Biochemist: The target is an AlpA family transcriptional regulator from an unclassified Methylobacterium, possibly just one domain of it: MSERQKLYCTATQVRRRYGGISEMGLWRWIHDGKIDFPKPDLIVNGRRLWSEETLDRFDARLSVKEAA

The starting minibinder is: SKSEEEIKEEAFEVLDEVYKEVKDLIDDSDGELSESEKKFIIRLFRRKLSKKFGKKVAREVIAKLEKKWEPLNSFWQFLDVVFNTVLKIKLAEQ

Structure prediction before any mutation:
Amino acid sequence: MSERQKLYCTATQVRRRYGGISEMGLWRWIHDGKIDFPKPDLIVNGRRLWSEETLDRFDARLSVKEAA
Amino acid sequence: SKSEEEIKEEAFEVLDEVYKEVKDLIDDSDGELSESEKKFIIRLFRRKLSKKFGKKVAREVIAKLEKKWEPLNSFWQFLDVVFNTVLKIKLAEQ
Repeated sequence: MSERQKLYCTATQVRRRYGGISEMGLWRWIHDGKIDFPKPDLIVNGRRLWSEETLDRFDARLSVKEAA
Repeated sequence: SKSEEEIKEEAFEVLDEVYKEVKDLIDDSDGELSESEKKFIIRLFRRKLSKKFGKKVAREVIAKLEKKWEPLNSFWQFLDVVFNTVLKIKLAEQ
């Protein structure tokens, strides 16, 4: 049973998490079929939000792909 | 040849050019757009798309943006519409 609090990261926080990529770079990650970065979980007044859970799942996919 | 990846890169170039022109606006507002900003940005897209893909493609993309106008509240949603529309048009030209 997950006790993890559902916290959301803004695009600025997401970009910081992944080495300070640009806003456009993040957008391209979502639309480049090779990266397949997750789309935002929510969009509130145009602000894109990702849950930490969504980002953790993406990190896990990268680790498995890199090991192969 | 006209690969899907080549079409995507051409679209990315246009999107990047528009972003660079409005970067300060976008970064300050986290991409949220007022009505006047939407009108300004649509004119930029019309110009850049016309130059890169021709007037017909530009008109079709602008028409799609205008059709979706009310739910479009952020620059990133504008990018989504423009990118997907250009890709569909250019792939259909095969």

Structural biologist: All the structures and effects on binding here are computed, not measured.

Biochemist: What does W76→Y do, in the binder's fourth helix?

Structural biologist: It is expected to enhance affinity greatly, and becomes the parent, the design that further changes build on. The tryptophan lies against the target's E23, W27 and R48. Tyrosine keeps the R48 contact, settles against target G46 and hydrogen-bonds to its backbone. Elsewhere, binder Y19 meets target S22, while binder E32 and S74 lose their contacts. The likely advantage is a ring that can both pack and place a hydroxyl by the target's loop.

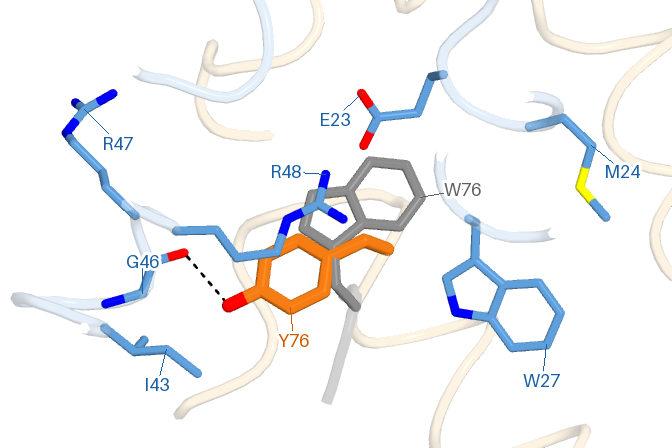
W76→Y, with the old side chain gray, the new one orange, and target residues including W27, G46 and R48 blue. Only one of the repeated predictions is pictured each time, with dashes for its possible hydrogen bonds; the discussion ignores those that don't recur across predictions.

Biochemist: With Y76 in place, what about D16→E in the first helix?

Structural biologist: It ranks about the same, so D16 stays. The aspartate forms a salt bridge with target R28, whereas the longer glutamate rests against target M24. Either the bridge is worth little or the new contact makes up for it.

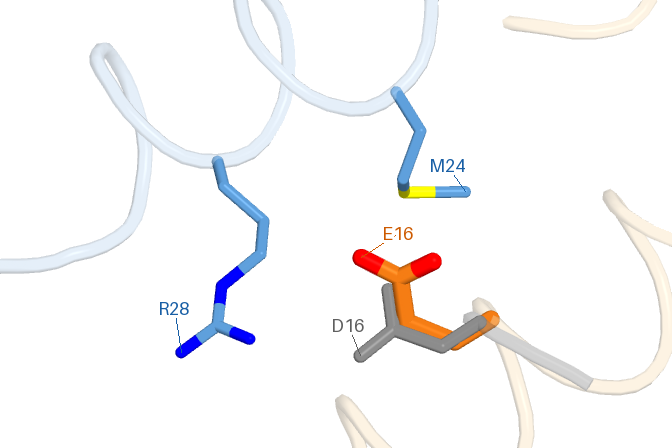
D16→E beside target M24 and R28.

Biochemist: And the same lengthening in the binder's loop, D30→E?

Structural biologist: Predicted binding hardly moves, and the parent stands. D30 hydrogen-bonds to target T10 and the backbone of target A11. Glutamate gives up both bonds and sits near the like charge of target E23. That sounds costly, so the contacts don't explain the tie.

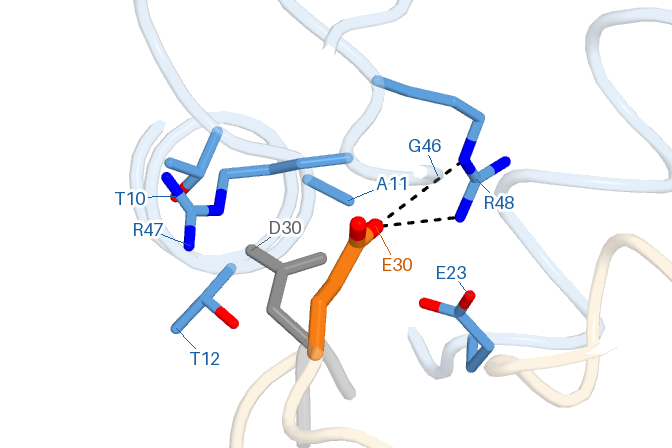
D30→E with target residues including T10, A11 and E23.

Biochemist: How does D80→Y fare in the fourth helix?

Structural biologist: It comes out far behind in the prediction and is dropped. D80 hydrogen-bonds to the target's W27 and H31, whose ring nitrogens are good partners for a small carboxylate. The tyrosine variant can't be placed reliably on the target, so its contacts are unknown. Losing those bonds, adding bulk, or both could be responsible.

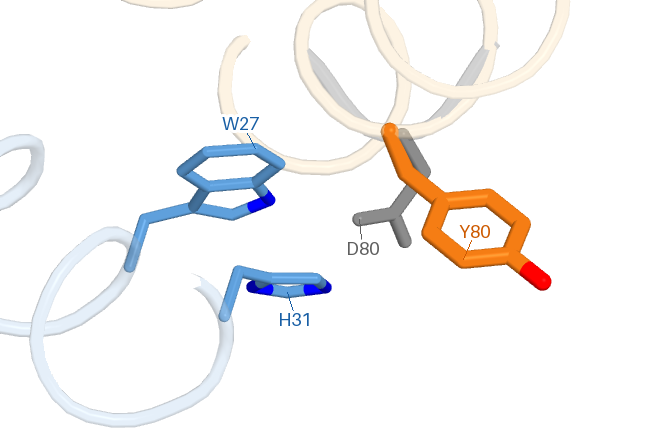
D80→Y laid onto the parent's pose, beside target W27 and H31.

Biochemist: What happens with Y76→S?

Structural biologist: The variant is predicted to bind more weakly, so tyrosine stays. Serine only grazes target W27 and R48, and the bond to the target's G46 backbone disappears. New contacts from binder Y19, S29 and D30 don't make up the difference. Serine has a hydroxyl too, but presumably on too short a side chain to reach.

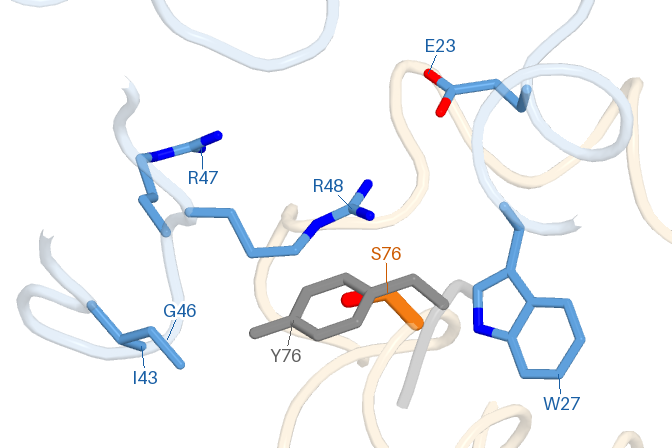
Y76→S with target residues including W27, G46 and R48.

Biochemist: Back in the binder's loop, what does D27→E do?

Structural biologist: It scores above the parent and is carried forward. The residue itself hardly engages, brushing target R15 as aspartate and target E23 as glutamate. Around it, though, binder Y19 shifts from target S22 to E23, and the backbone of binder S29 gains a hydrogen bond to that same glutamate. The benefit may be indirect, through how the loop sits.

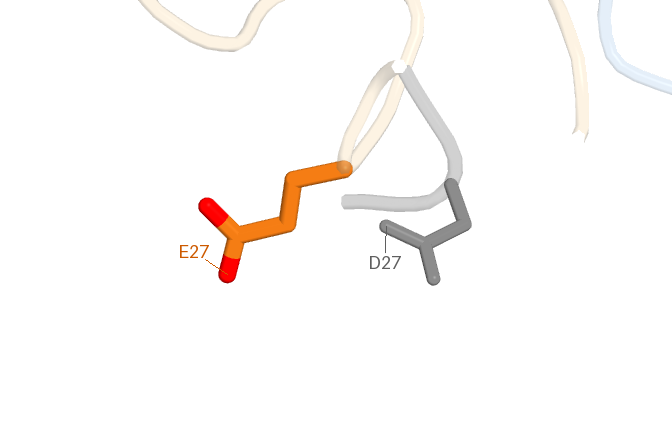
D27→E, with the old binder laid onto the new pose and no target residue near enough to draw.

Biochemist: On that parent, how does Y76→A compare?

Structural biologist: It ranks worse, and Y76 is retained. Alanine loses the hydrogen bond to the target's G46 backbone and makes only glancing contact with target W27 and R48. Binder Y19 and S29 gain hydrogen bonds to target E23, while binder D30 loses one to the target's R48 backbone. As with serine, a small side chain seems unable to span this gap.

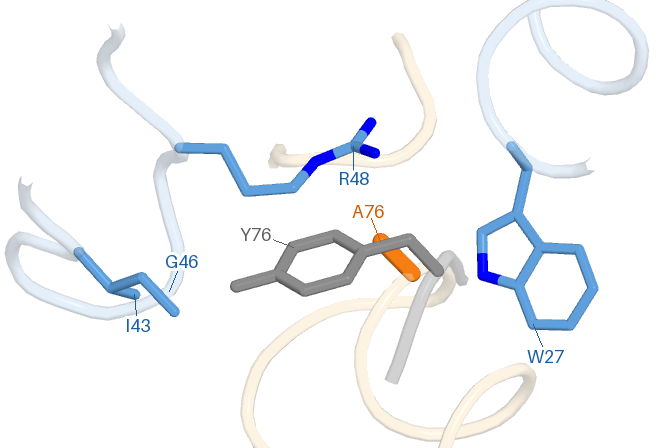
Y76→A amid target W27, I43, G46 and R48.

Biochemist: What about F40→L, in the second helix?

Structural biologist: The prediction is essentially unchanged, and F40 stays. Neither side chain has a persistent contact with the target, so exchanging one hydrophobic residue for another here probably leaves the interface alone.

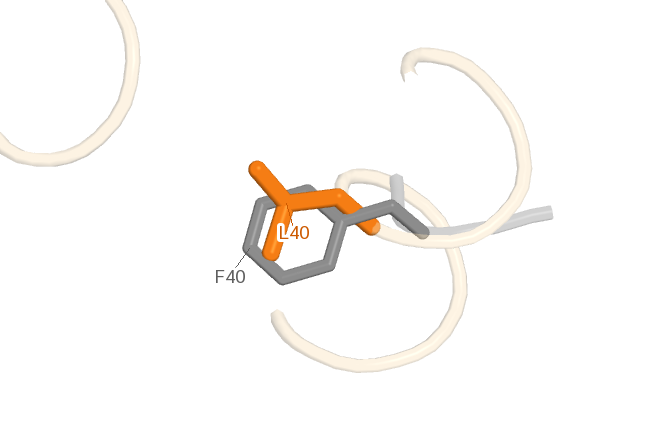
F40→L, with no target residue near enough to draw.

Biochemist: And F12→N, in the first helix?

Structural biologist: It comes out level and isn't adopted. F12 lies across target W27, R28 and D32, while the small, polar asparagine just skims the first two. Target R28 switches its salt bridge from binder E9 to D16, binder S29 and D30 gain contacts with target R48, and binder F83 leaves target H31. The gains may offset the missing ring.

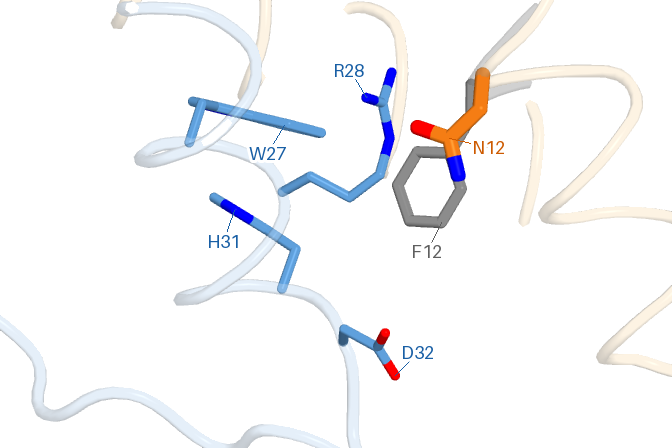
F12→N with target W27, R28, H31 and D32.

Biochemist: What does reversing a charge with E27→K do?

Structural biologist: It makes no real difference to the ranking, so E27 remains. Both side chains only brush target E23. Lysine might be attracted to that acid, but no salt bridge appears, which suggests that charge matters little here.

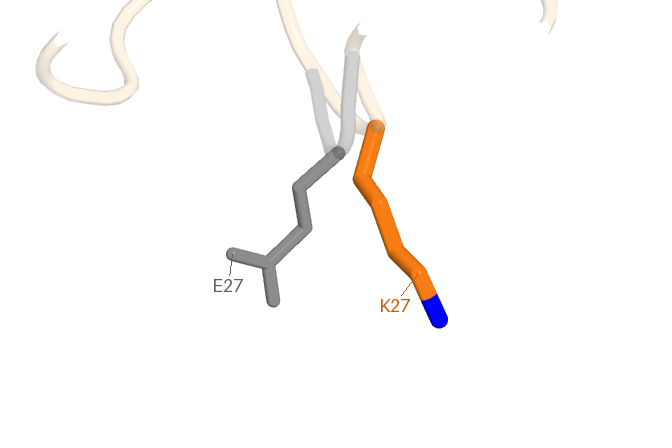
E27→K, with no target residue within drawing range.

Biochemist: How about S29→F in the same loop?

Structural biologist: This one is predicted to bind more tightly and becomes the parent. Serine touches target E23 and hydrogen-bonds to it through the binder's backbone. Phenylalanine keeps both interactions and extends onto target M24 and W27. Binder D16 also regains its bridge to target R28, while binder Y19 leaves target E23. Covering the nonpolar methionine and tryptophan with a ring plausibly supplies the gain.

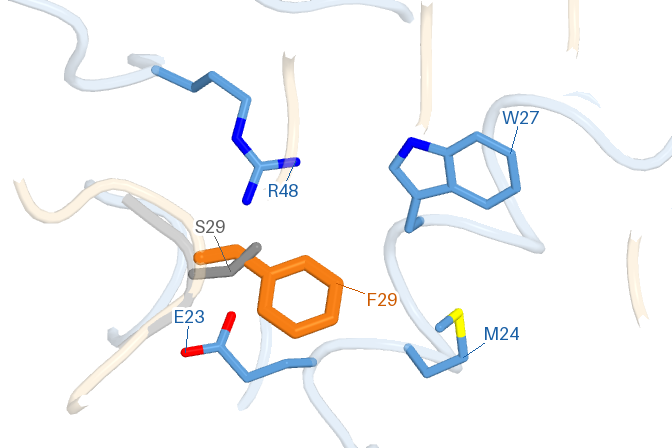
S29→F among target E23, M24, W27 and R48.

Biochemist: What comes of adding a hydroxyl with F83→Y?

Structural biologist: It scores about even with the parent, which keeps F83. Either ring reaches from the fourth helix to target W27 and H31, and the hydroxyl finds no hydrogen bond on the target. Binder D16 loses its salt bridge and binder E5 nears the like charge of target D32, with little net effect.

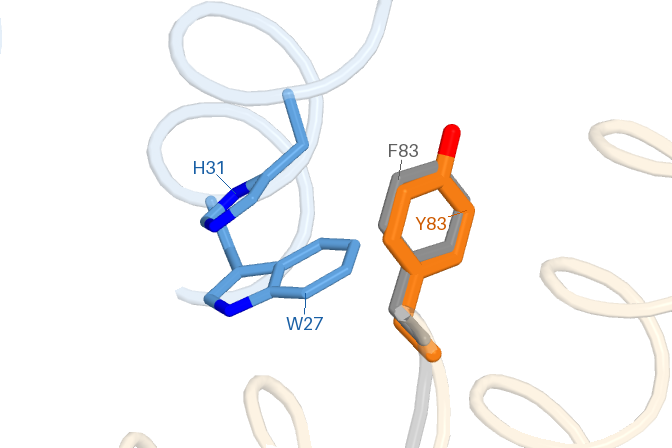
F83→Y beside target W27 and H31.

Biochemist: And L15→A, in the first helix?

Structural biologist: Expected affinity is about the same, so leucine stays. L15 contacts target W27, whereas alanine contacts target M24, and binder F12 picks up target H31. The leucine's full bulk appears dispensable, perhaps because other binder residues also cover that tryptophan.

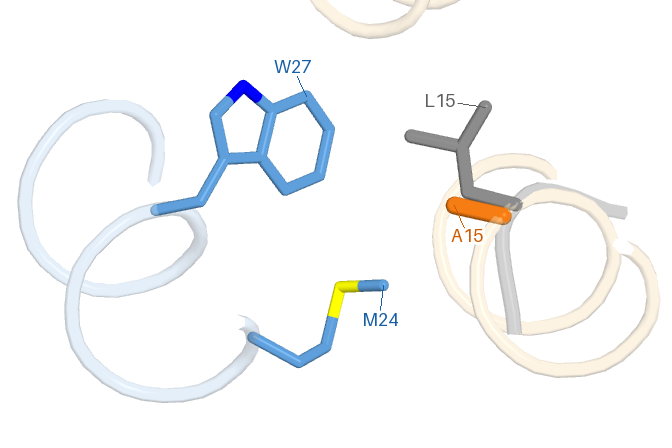
L15→A beside target M24 and W27.

Biochemist: What does the trial of D28→Y show?

Structural biologist: The change is expected to reduce affinity and is left out. In the binder's loop, D28 lightly touches target E23 and R47, while tyrosine makes no lasting contact. Binder K8 gains a hydrogen bond to the target's D32 backbone. These contacts explain little, though the aspartate might support the loop's shape or complement the arginine's charge.

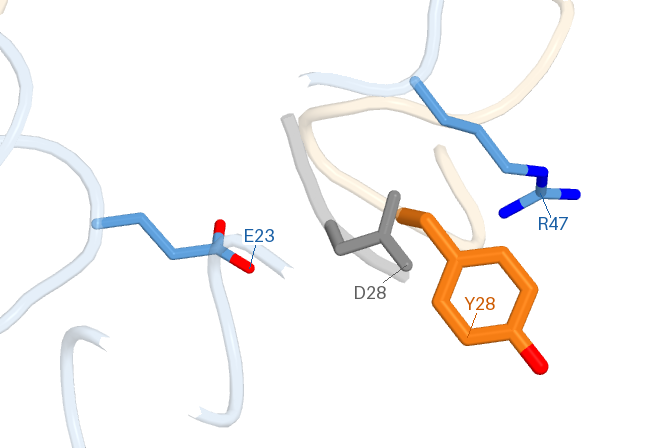
D28→Y with target E23 and R47.

Biochemist: How does L15→I compare?

Structural biologist: It ties with the parent, which is kept. Isoleucine touches target M24 as well as W27, binder F12 reaches target H31, and binder E5 comes near the negative charge of target D32. A similarly sized aliphatic side chain seems to serve equally well.

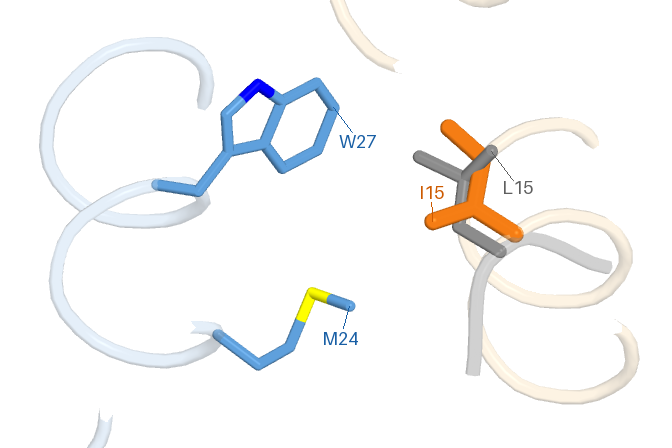
L15→I next to target M24 and W27.

Biochemist: What about E27→R?

Structural biologist: It ranks alongside the parent and isn't taken up. Arginine, like glutamate, only skims target E23. Binder F12 gains target H31 as binder F29 loses target W27. Again, a positive charge here brings no predicted advantage.

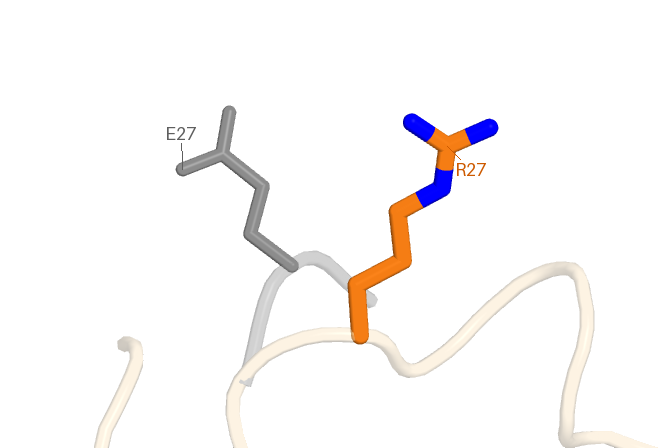
E27→R, with no target residue close enough to show.

Biochemist: And the uncharged version, E27→Q?

Structural biologist: Also level in the prediction, so E27 stays. Glutamine has the same faint contact with target E23, and binder F12 and F29 shift as they do with arginine. Negative, positive and neutral side chains all do about equally, so the earlier gain may come from replacing aspartate with something longer.

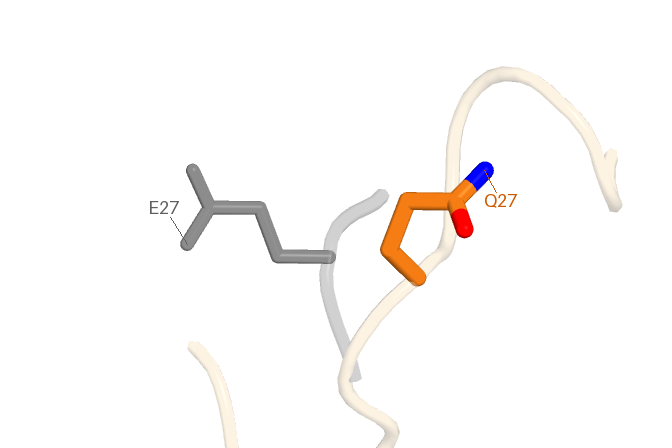
E27→Q, with no target residue near enough to appear.

Biochemist: What happens with F12→L?

Structural biologist: Modelled binding holds steady, and the parent is unchanged. Leucine keeps the contacts with target W27 and R28 and gives up the one with target D32. Together with the asparagine trial, that suggests this position doesn't need a ring.

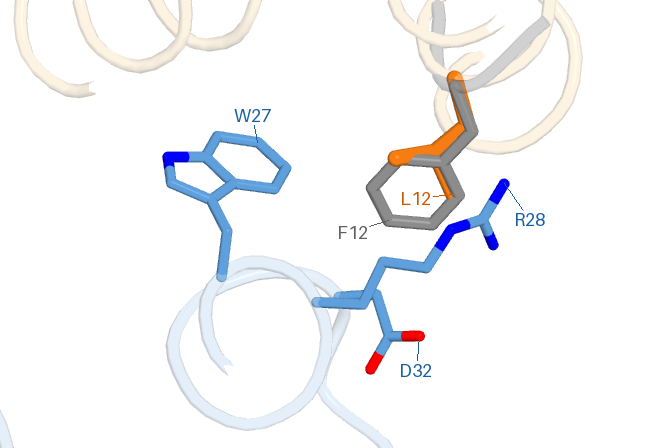
F12→L with target W27, R28 and D32.

Biochemist: And L15→Y?

Structural biologist: It scores far below the parent, so L15 stays. Tyrosine contacts target M24 and W27, where leucine meets only W27. Binder F29 loses that tryptophan and binder F12 gains target H31, but both shifts also occur in neutral trials, so the contacts alone don't explain the drop. Since alanine and isoleucine are tolerated, a large ring with a polar tip may simply fit poorly here.

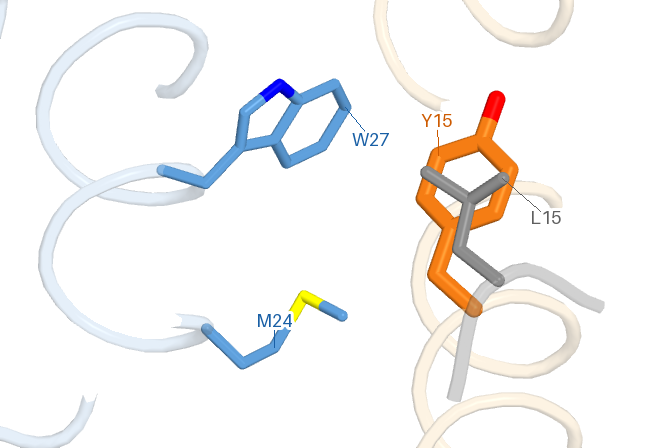
L15→Y alongside target M24 and W27.

Biochemist: Which design is best overall?

Structural biologist: The one carrying W76→Y, D27→E and S29→F. It comes out far ahead of the start in the prediction, with a confidently modelled interface. Its sequence is: SKSEEEIKEEAFEVLDEVYKEVKDLIEDFDGELSESEKKFIIRLFRRKLSKKFGKKVAREVIAKLEKKWEPLNSFYQFLDVVFNTVLKIKLAEQ

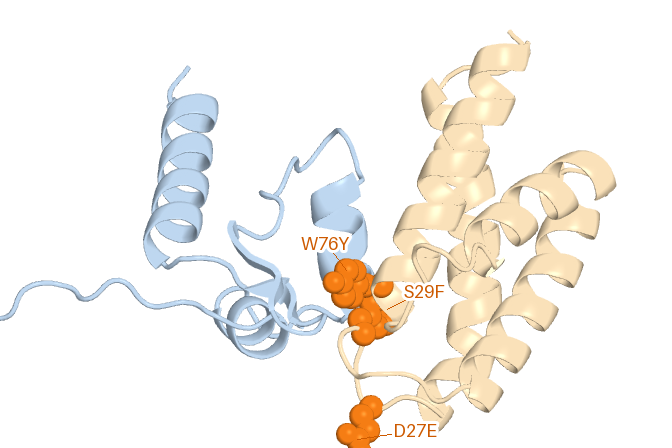
The final complex, with the target pale blue, the binder pale orange and the side chains that differ from the start as orange spheres.

Biochemist: So what does this target want from a binder?

Structural biologist: The predictions favor nonpolar cover for the target's M24 and W27, accompanied by well-placed hydrogen bonds. Binder F29 and L79 contact both residues, Y19 covers the methionine, and F12, L15 and F83 gather around the tryptophan. The best-supported choices in the binder are phenylalanine at 29, tyrosine at 76 to reach the target's G46 backbone and lie against its R48, and aspartate at 80 to bond with target W27 and H31. Binder Y19 and L79 are never varied, so their importance is inferred from contacts alone.

Elsewhere on the binder, 15 suits a small or medium aliphatic residue, 83 takes phenylalanine or tyrosine, and 12 tolerates smaller side chains. Position 27 favors a polar residue longer than aspartate, whatever its charge. Binder D16 and D30 form salt bridges with target R28 and R48 respectively, though glutamate does about as well at either position in an earlier parent. The predictions argue against shrinking 76 or returning it to tryptophan, against tyrosine at 28, and strongly against tyrosine at 15 or 80.